Scientist: The binder covers a mostly helical surface of a phage tail assembly chaperone from Nitrosomonas, where hydrophobic side chains lie among charged ones.
The target sequence is: MFKIEQQKTVIWPVPVSIPRDGGRITRSTFDAEFELLPQNEFTAIYQQDGGNDEDLLRRVLVGWQGVADPDGDPFDYSEERRELLIGIPYVRTALVSAYLDCSFGKAAARKN
The starting binder, a nanobody numbered sequentially along its chain, is: EVQLVESGGGLVQAGGSLRLSCVASGITISGSPFAWYRQPPGNERDWVATITRRGTYYADSVKGRFTVSRDNAKNTLYLQMNSLEPEDTATYYCWDIRNNIWGQGTLVTVSS

Co-folded model of the target and the binder:
């Protein structure tokens, strides 16, 4: 039986290593919703003029849960707020690492 | 034409170290996204590490043990592998993400 498959998204944990005074690291985790790209679309991100990791995240980061602002209130996903998060280097690093692990890692390969 | 040639594989005892090289010709590696993958005997290719203009990213199984880097003067990508385990036994490939070109691979065997 032939079944048309829609483009899948996944909810995936994003472990964040937060730098602190004195070189200490605080670790915290939130959940990201990622759209998993076919290899040709992934490659195309970096073929664009000036294409980089932020462009990857703009394409694949489509939601999140478990993010709070400094007052402890929910920091719900929006495209404007996505820009704020990906502008924070240690958050961007965590998001890219999580996406690559989700899309190309051994755990993701096993679950395909 | 673009070519990637891996080298530096070999036989090493558990707990040992190796440094793999991927020499690029026909392209400049500076600022371009590259990755290391590995294929254990009889298994599918697994993602190991990625280097982009923005940073370096690692699969959970190699974090803290492997380091990807590049030497732009030598047009060479490196994978430093420390604290090797028998599960790291595989053929290691470098991948030019932008051009979708793979090297021929170099075999790493880790004995117990």
């Amino acid at each position: 039986m032939f079944k048309i498959e829609q483009q899948k998204t996944v909810i995936w944990p994003v472990p964040v290593s937060i730098p602190r005074d004195g070189g200490r690291i605080t670790r915290s985790t939130f959940d990201a919703e990622f759209e998993l790209l076919p290899q040709n679309e992934f490659t195309a991100i970096y073929q664009q003029d000036g294409g980089n990791d932020e462009d990857l995240l703009r394409r694949v980061l489509v939601g999140w849960q478990g993010v709070a602002d400094p007052d402890g209130d929910p920091f719900d996903y929006s495209e404007e707020r996505r820009e704020l998060l990906i502008g924070i280097p240690y958050v961007r690093t965590a998001l890219v690492s999580a996406y690559l692990d989700c899309s190309f890692g051994k755990a993701a390969a096993r679950k395909n | 034409e673009v070519q990637l040639v891996e080298s530096g594989g070999g036989l090493v005892q558990a707990g040992g170290s190796l440094r793999l090289s991927c020499v690029a010709s026909g392209i400049t590696i500076s600022g371009s996204p590259f990755a290391w993958y590995r294929q254990p005997p009889g298994n599918e290719r697994d993602w190991v590490a990625t280097i982009t203009r923005r940073g370096t990213y690692y699969a959970d199984s190699v974090k803290g043990r492997f380091t990807v880097s590049r030497d732009n003067a030598k047009n060479t990508l490196y994978l430093q592998m420390n604290s090797l385990e028998p599960e790291d036994t595989a053929t290691y490939y470098c991948w030019d993400i932008r051009n979708n070109i793979w090297g021929q691979g170099t075999l790493v065997t880790v004995s117990s």

Colleague: All the structures and binding effects we discuss are computed, not measured. Each mutant is compared with the template, the best design so far.

Scientist: True or false: with P33G in CDR1, the binder no longer binds as well as the template.

Colleague: True, it is predicted to bind far less well. The proline rests against target Y46, and with glycine no reliable complex emerges. Losing the ring probably costs both contact and loop rigidity.

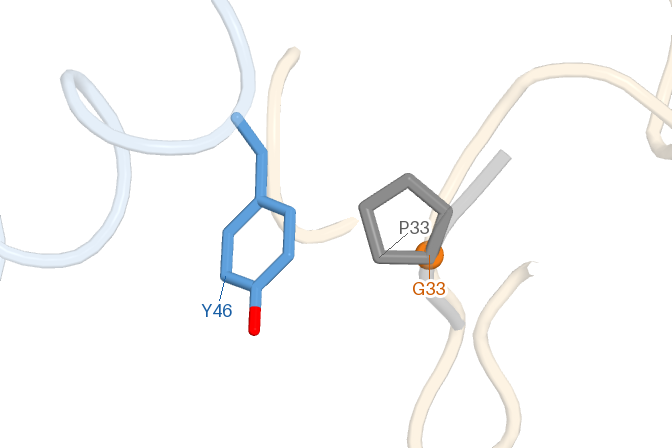
P33G overlaid on the template's pose near target Y46, with the old side chain gray, the new one orange and target residues blue. Only one of the repeated predictions is pictured each time, with dashes for its possible hydrogen bonds; a bond that most other predictions lack is treated as absent in the text.

Scientist: Does T50Q in CDR2 make a better or a worse binder?

Colleague: A far worse one, by prediction. The threonine touches target L100, while the mutant has no dependable placement. Glutamine may be too long and polar for this spot.

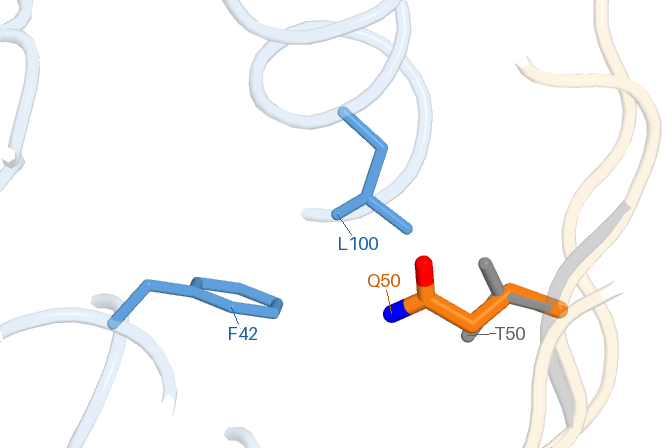
T50Q overlaid on the template's pose, with target F42 and L100.

Scientist: I'm deciding whether to order Y57H, also in CDR2. Better or worse?

Colleague: Worse; predicted binding drops sharply. The tyrosine hydrogen-bonds to target D53 and lies across T93, V96, S97 and L100. Histidine gives no credible complex, perhaps being too polar for the valine and leucine there.

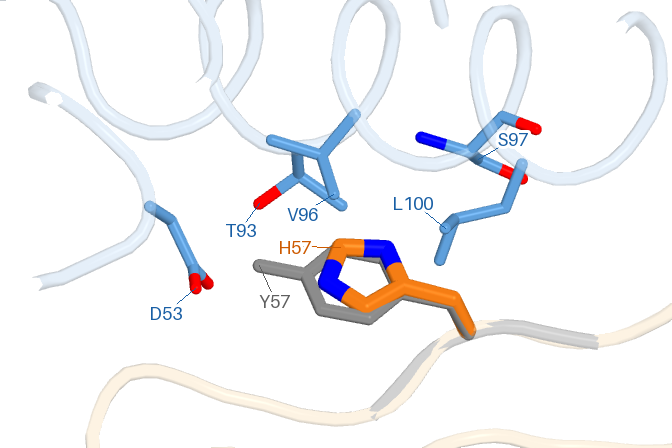
Y57H overlaid on the template's pose, with target D53, T93, V96, S97 and L100.

Scientist: My supervisor asks whether T52Y, in the same loop, beats the template.

Colleague: No, it is expected to be far poorer. The threonine sits against target Y46 and hydrogen-bonds to D53. The mutant cannot be placed with confidence; tyrosine keeps a hydroxyl, but probably holds it too far out on too bulky a ring.

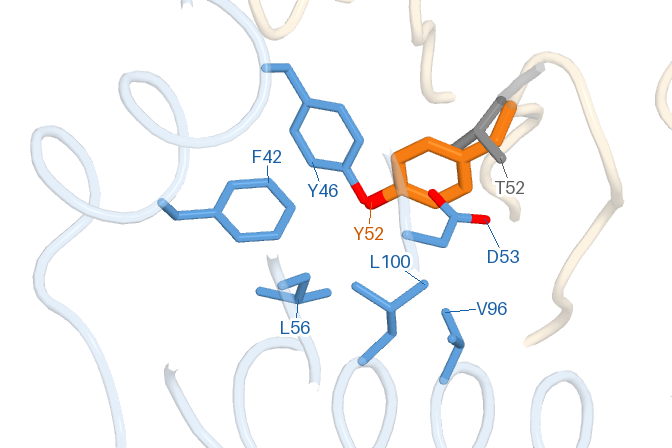
T52Y overlaid on the template's pose, with target residues including Y46 and D53.

Scientist: With R54D in CDR2, is binding tightened or loosened?

Colleague: Tightened, going by the prediction. The arginine forms a salt bridge with target E54 but also approaches the positive R92. Aspartate gives up that bridge and hydrogen-bonds to the backbone of target D53, despite the like charge nearby. The new bond and relief from R92 may outweigh the costs. R54D joins the template.

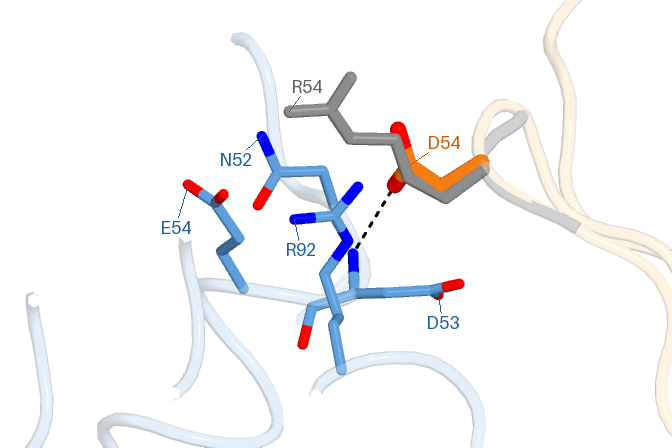
R54D with target N52, D53, E54 and R92.

Scientist: True or false: T52V leaves the binder weaker than this new template.

Colleague: True, far weaker in the prediction, with no trustworthy binding arrangement. Valine has nearly threonine's shape but replaces the hydroxyl with a methyl, which suggests that the hydrogen bond to target D53 matters.

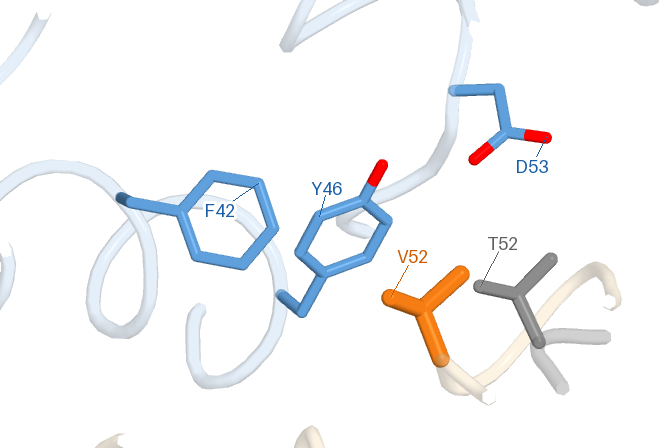
T52V with target F42, Y46 and D53.

Scientist: Does P33Y make the binder better or worse?

Colleague: Much worse, as modelled. Proline's contact with target Y46 gives way to no convincing complex. With both glycine and tyrosine faring badly, the loop seems to need proline's compact, constrained shape.

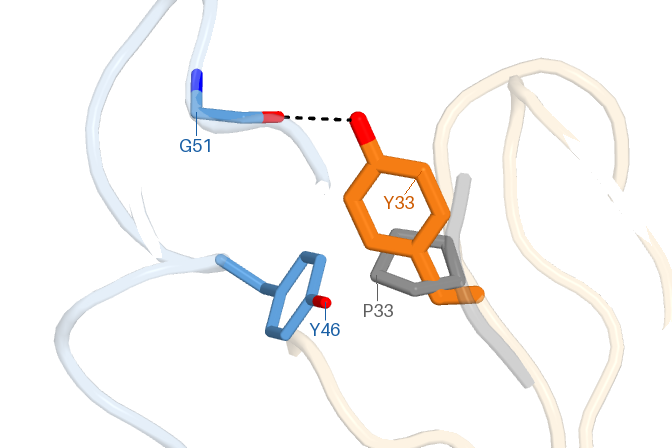
P33Y with target Y46 and G51.

Scientist: Would I97V, in CDR3, be worth ordering for better binding?

Colleague: Predicted binding is about the same. Valine still touches target F42, and its backbone hydrogen-bonds to T43. Isoleucine's extra carbon appears dispensable, but the template keeps it.

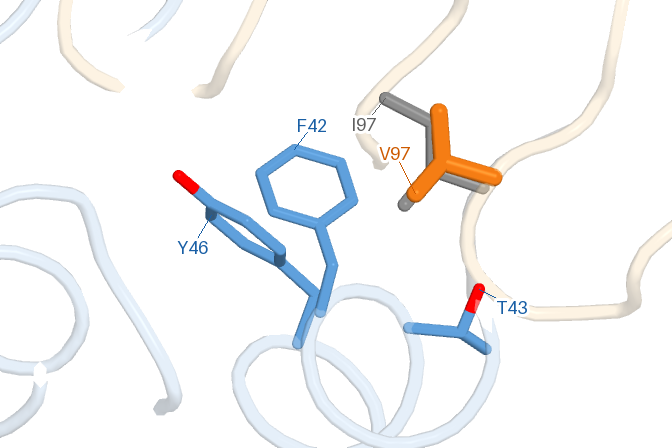
I97V with target F42, T43 and Y46.

Scientist: Is the Y57V mutant a better binder than the template?

Colleague: Yes, far better by prediction. Tyrosine's hydrogen bond to target D53 goes, and valine nestles against L100 and F104 as the binder repositions. Binder Y37 gains a hydrogen bond to target Q39, and binder R53 gains a backbone hydrogen bond with D53 and a salt bridge to E54. Binder W47 and T50 lose contact with L100, and binder D46 leaves K106. The benefit may come from the whole rearrangement. Y57V is carried forward.

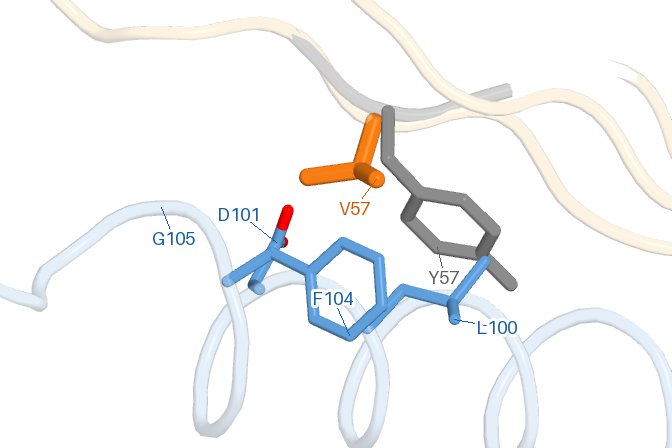
Y57V, with the old binder overlaid on the new pose, beside target L100, D101, F104 and G105.

Scientist: Does R53S, in CDR2, tighten or loosen binding?

Colleague: It loosens it greatly, by the look of the prediction, and no firm placement remains. Serine cannot reproduce the arginine's salt bridge to target E54, which apparently outweighs its closeness to the positive R92.

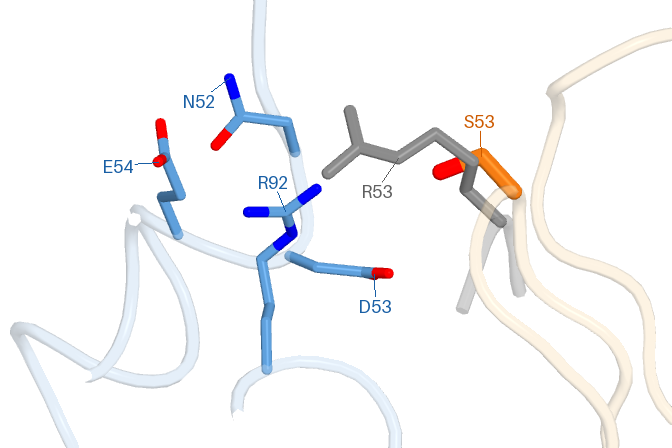
R53S with target N52, D53, E54 and R92.

Scientist: True or false: with V57S, the binder falls short of the template.

Colleague: True, it is computed to bind far less well, with no reliable complex. Valine offers target L100 and F104 a nonpolar surface, which the smaller, polar serine probably cannot supply.

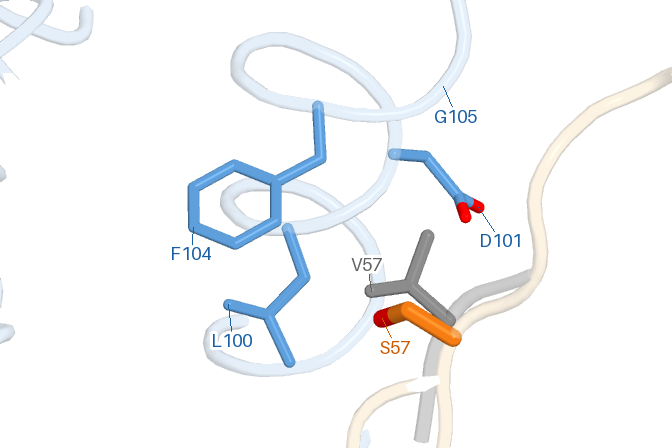
V57S overlaid on the template's pose, with target L100, D101, F104 and G105.

Scientist: Is R98Y, in CDR3, a better or a worse binder?

Colleague: A much worse one, the prediction says. The arginine hydrogen-bonds to the target backbone at Y46 and G51, whereas the mutant's placement is uncertain. A rigid tyrosine presumably cannot replace a flexible side chain with several hydrogen-bond donors.

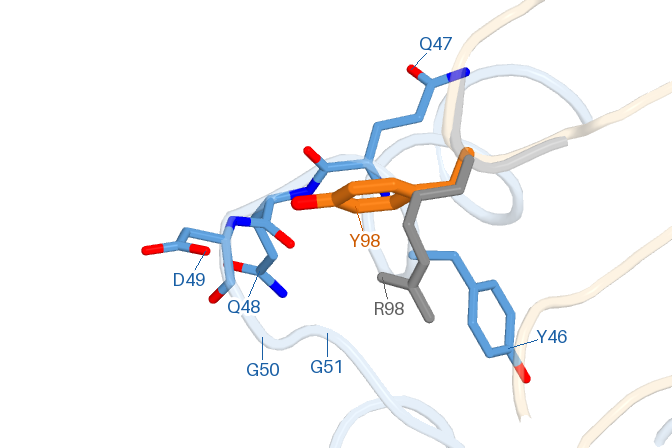
R98Y overlaid on the template's pose, with target Y46 through G51.

Scientist: Suppose I order T50Q on the current template. Better or worse?

Colleague: Worse; modelled binding falls steeply. Here threonine only grazes target F104. Glutamine hydrogen-bonds to Y46 and touches L100, and the binder moves, bringing its W47 against target S97, L100 and D101. But binder Y37 loses its bond to Q39, and R53 its links to target D53 and E54. The longer side chain seems to gain local contacts at the expense of more valuable ones.

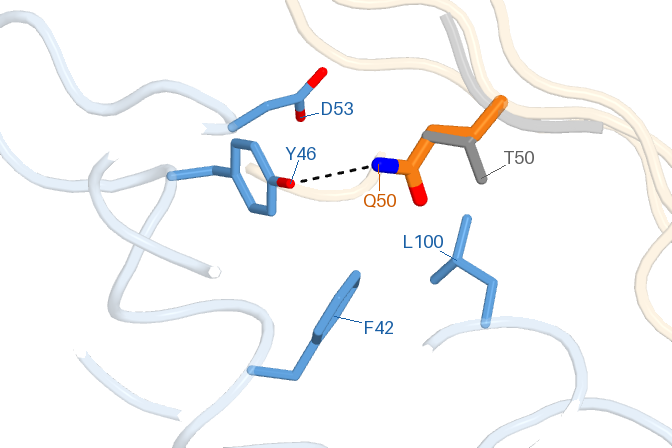
T50Q, with the old binder overlaid on the new pose, beside target F42, Y46, D53 and L100.

Scientist: My supervisor also wants to know whether V57I outperforms the template.

Colleague: No, it is predicted to be far poorer. Isoleucine touches target L100 and F104 just as valine does, though binder Y37 loses its hydrogen bond to Q39. The fit may be sensitive to size, but these contacts don't fully explain so large a drop.

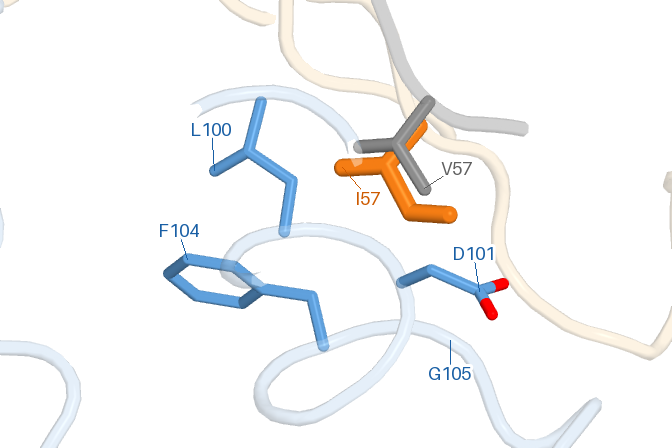
V57I with target L100, D101, F104 and G105.

Scientist: With T52D, is binding tighter or looser?

Colleague: Far looser, as computed, with no credible complex. Threonine hydrogen-bonds to target D53, while aspartate would face it with another negative charge. Taken with tyrosine and valine, this suggests a need for a small, neutral hydrogen-bond donor.

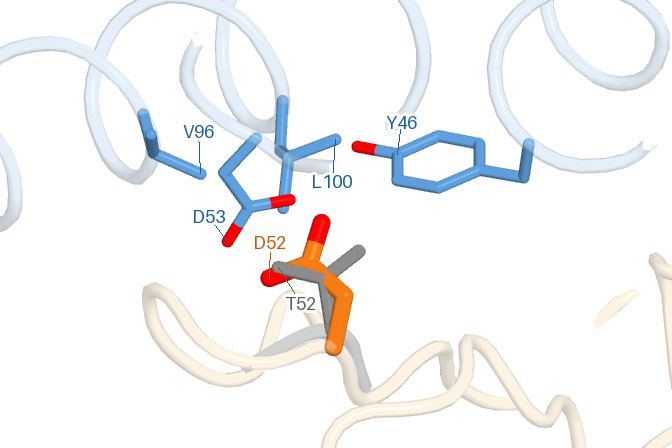
T52D overlaid on the template's pose, with target Y46, D53, V96 and L100.

Scientist: True or false: G55A, in CDR2, binds less well than the template.

Colleague: False; it is predicted to bind better. Glycine only skims the target, whereas alanine settles against V96 and S97, plausibly filling a small gap. The binder adjusts: its T50 reaches target L100, R53 meets N52, and D54 gains a backbone hydrogen bond with T93. Binder D54 leaves V96, V57 leaves F104, and Y37 loses its bond to Q39, so that bond seems dispensable. G55A is kept.

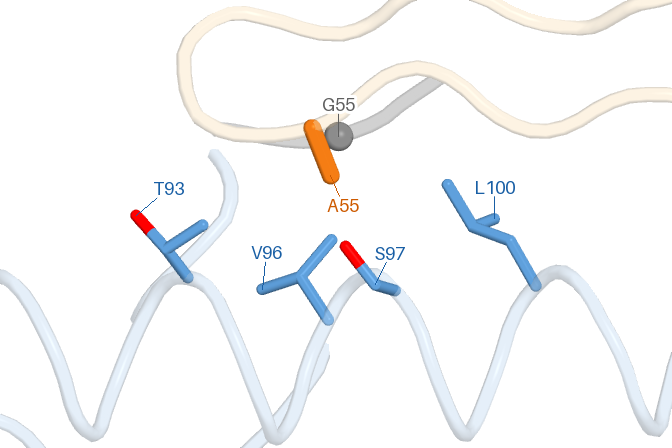
G55A with target T93, V96, S97 and L100.

Scientist: Which design comes out best overall?

Colleague: The one combining R54D, G55A and Y57V. It is predicted to bind far better than the start, with a confidently modelled interface in which binder D54 also forms a salt bridge with target R92.
Its sequence is: EVQLVESGGGLVQAGGSLRLSCVASGITISGSPFAWYRQPPGNERDWVATITRDATVYADSVKGRFTVSRDNAKNTLYLQMNSLEPEDTATYYCWDIRNNIWGQGTLVTVSS

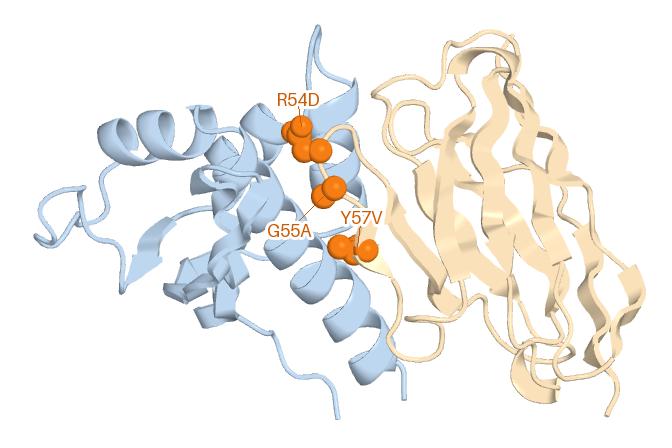
The final complex, with the target pale blue, the binder pale orange and the side chains that differ from the start as orange spheres.

Scientist: So what does this target want from a binder?

Colleague: The predictions favor compact side chains along the target helix bearing V96, S97 and L100: threonine at binder position 50, alanine at 55 and valine at 57. Around target D53, E54 and R92, they favor a neutral hydroxyl at binder 52, arginine at 53 and aspartate at 54. Near target Y46, they favor proline at binder 33 and arginine at 98, while isoleucine or valine at 97 suits F42. Binder W47 and W95 also cover target F104, though neither is varied here.

They disfavor replacing the proline or either of those arginines, lengthening 50 to glutamine, and putting bulk, negative charge or a purely nonpolar group at 52. At 57, both polar residues and the slightly larger isoleucine fare badly, so close fit appears to matter as much as hydrophobicity.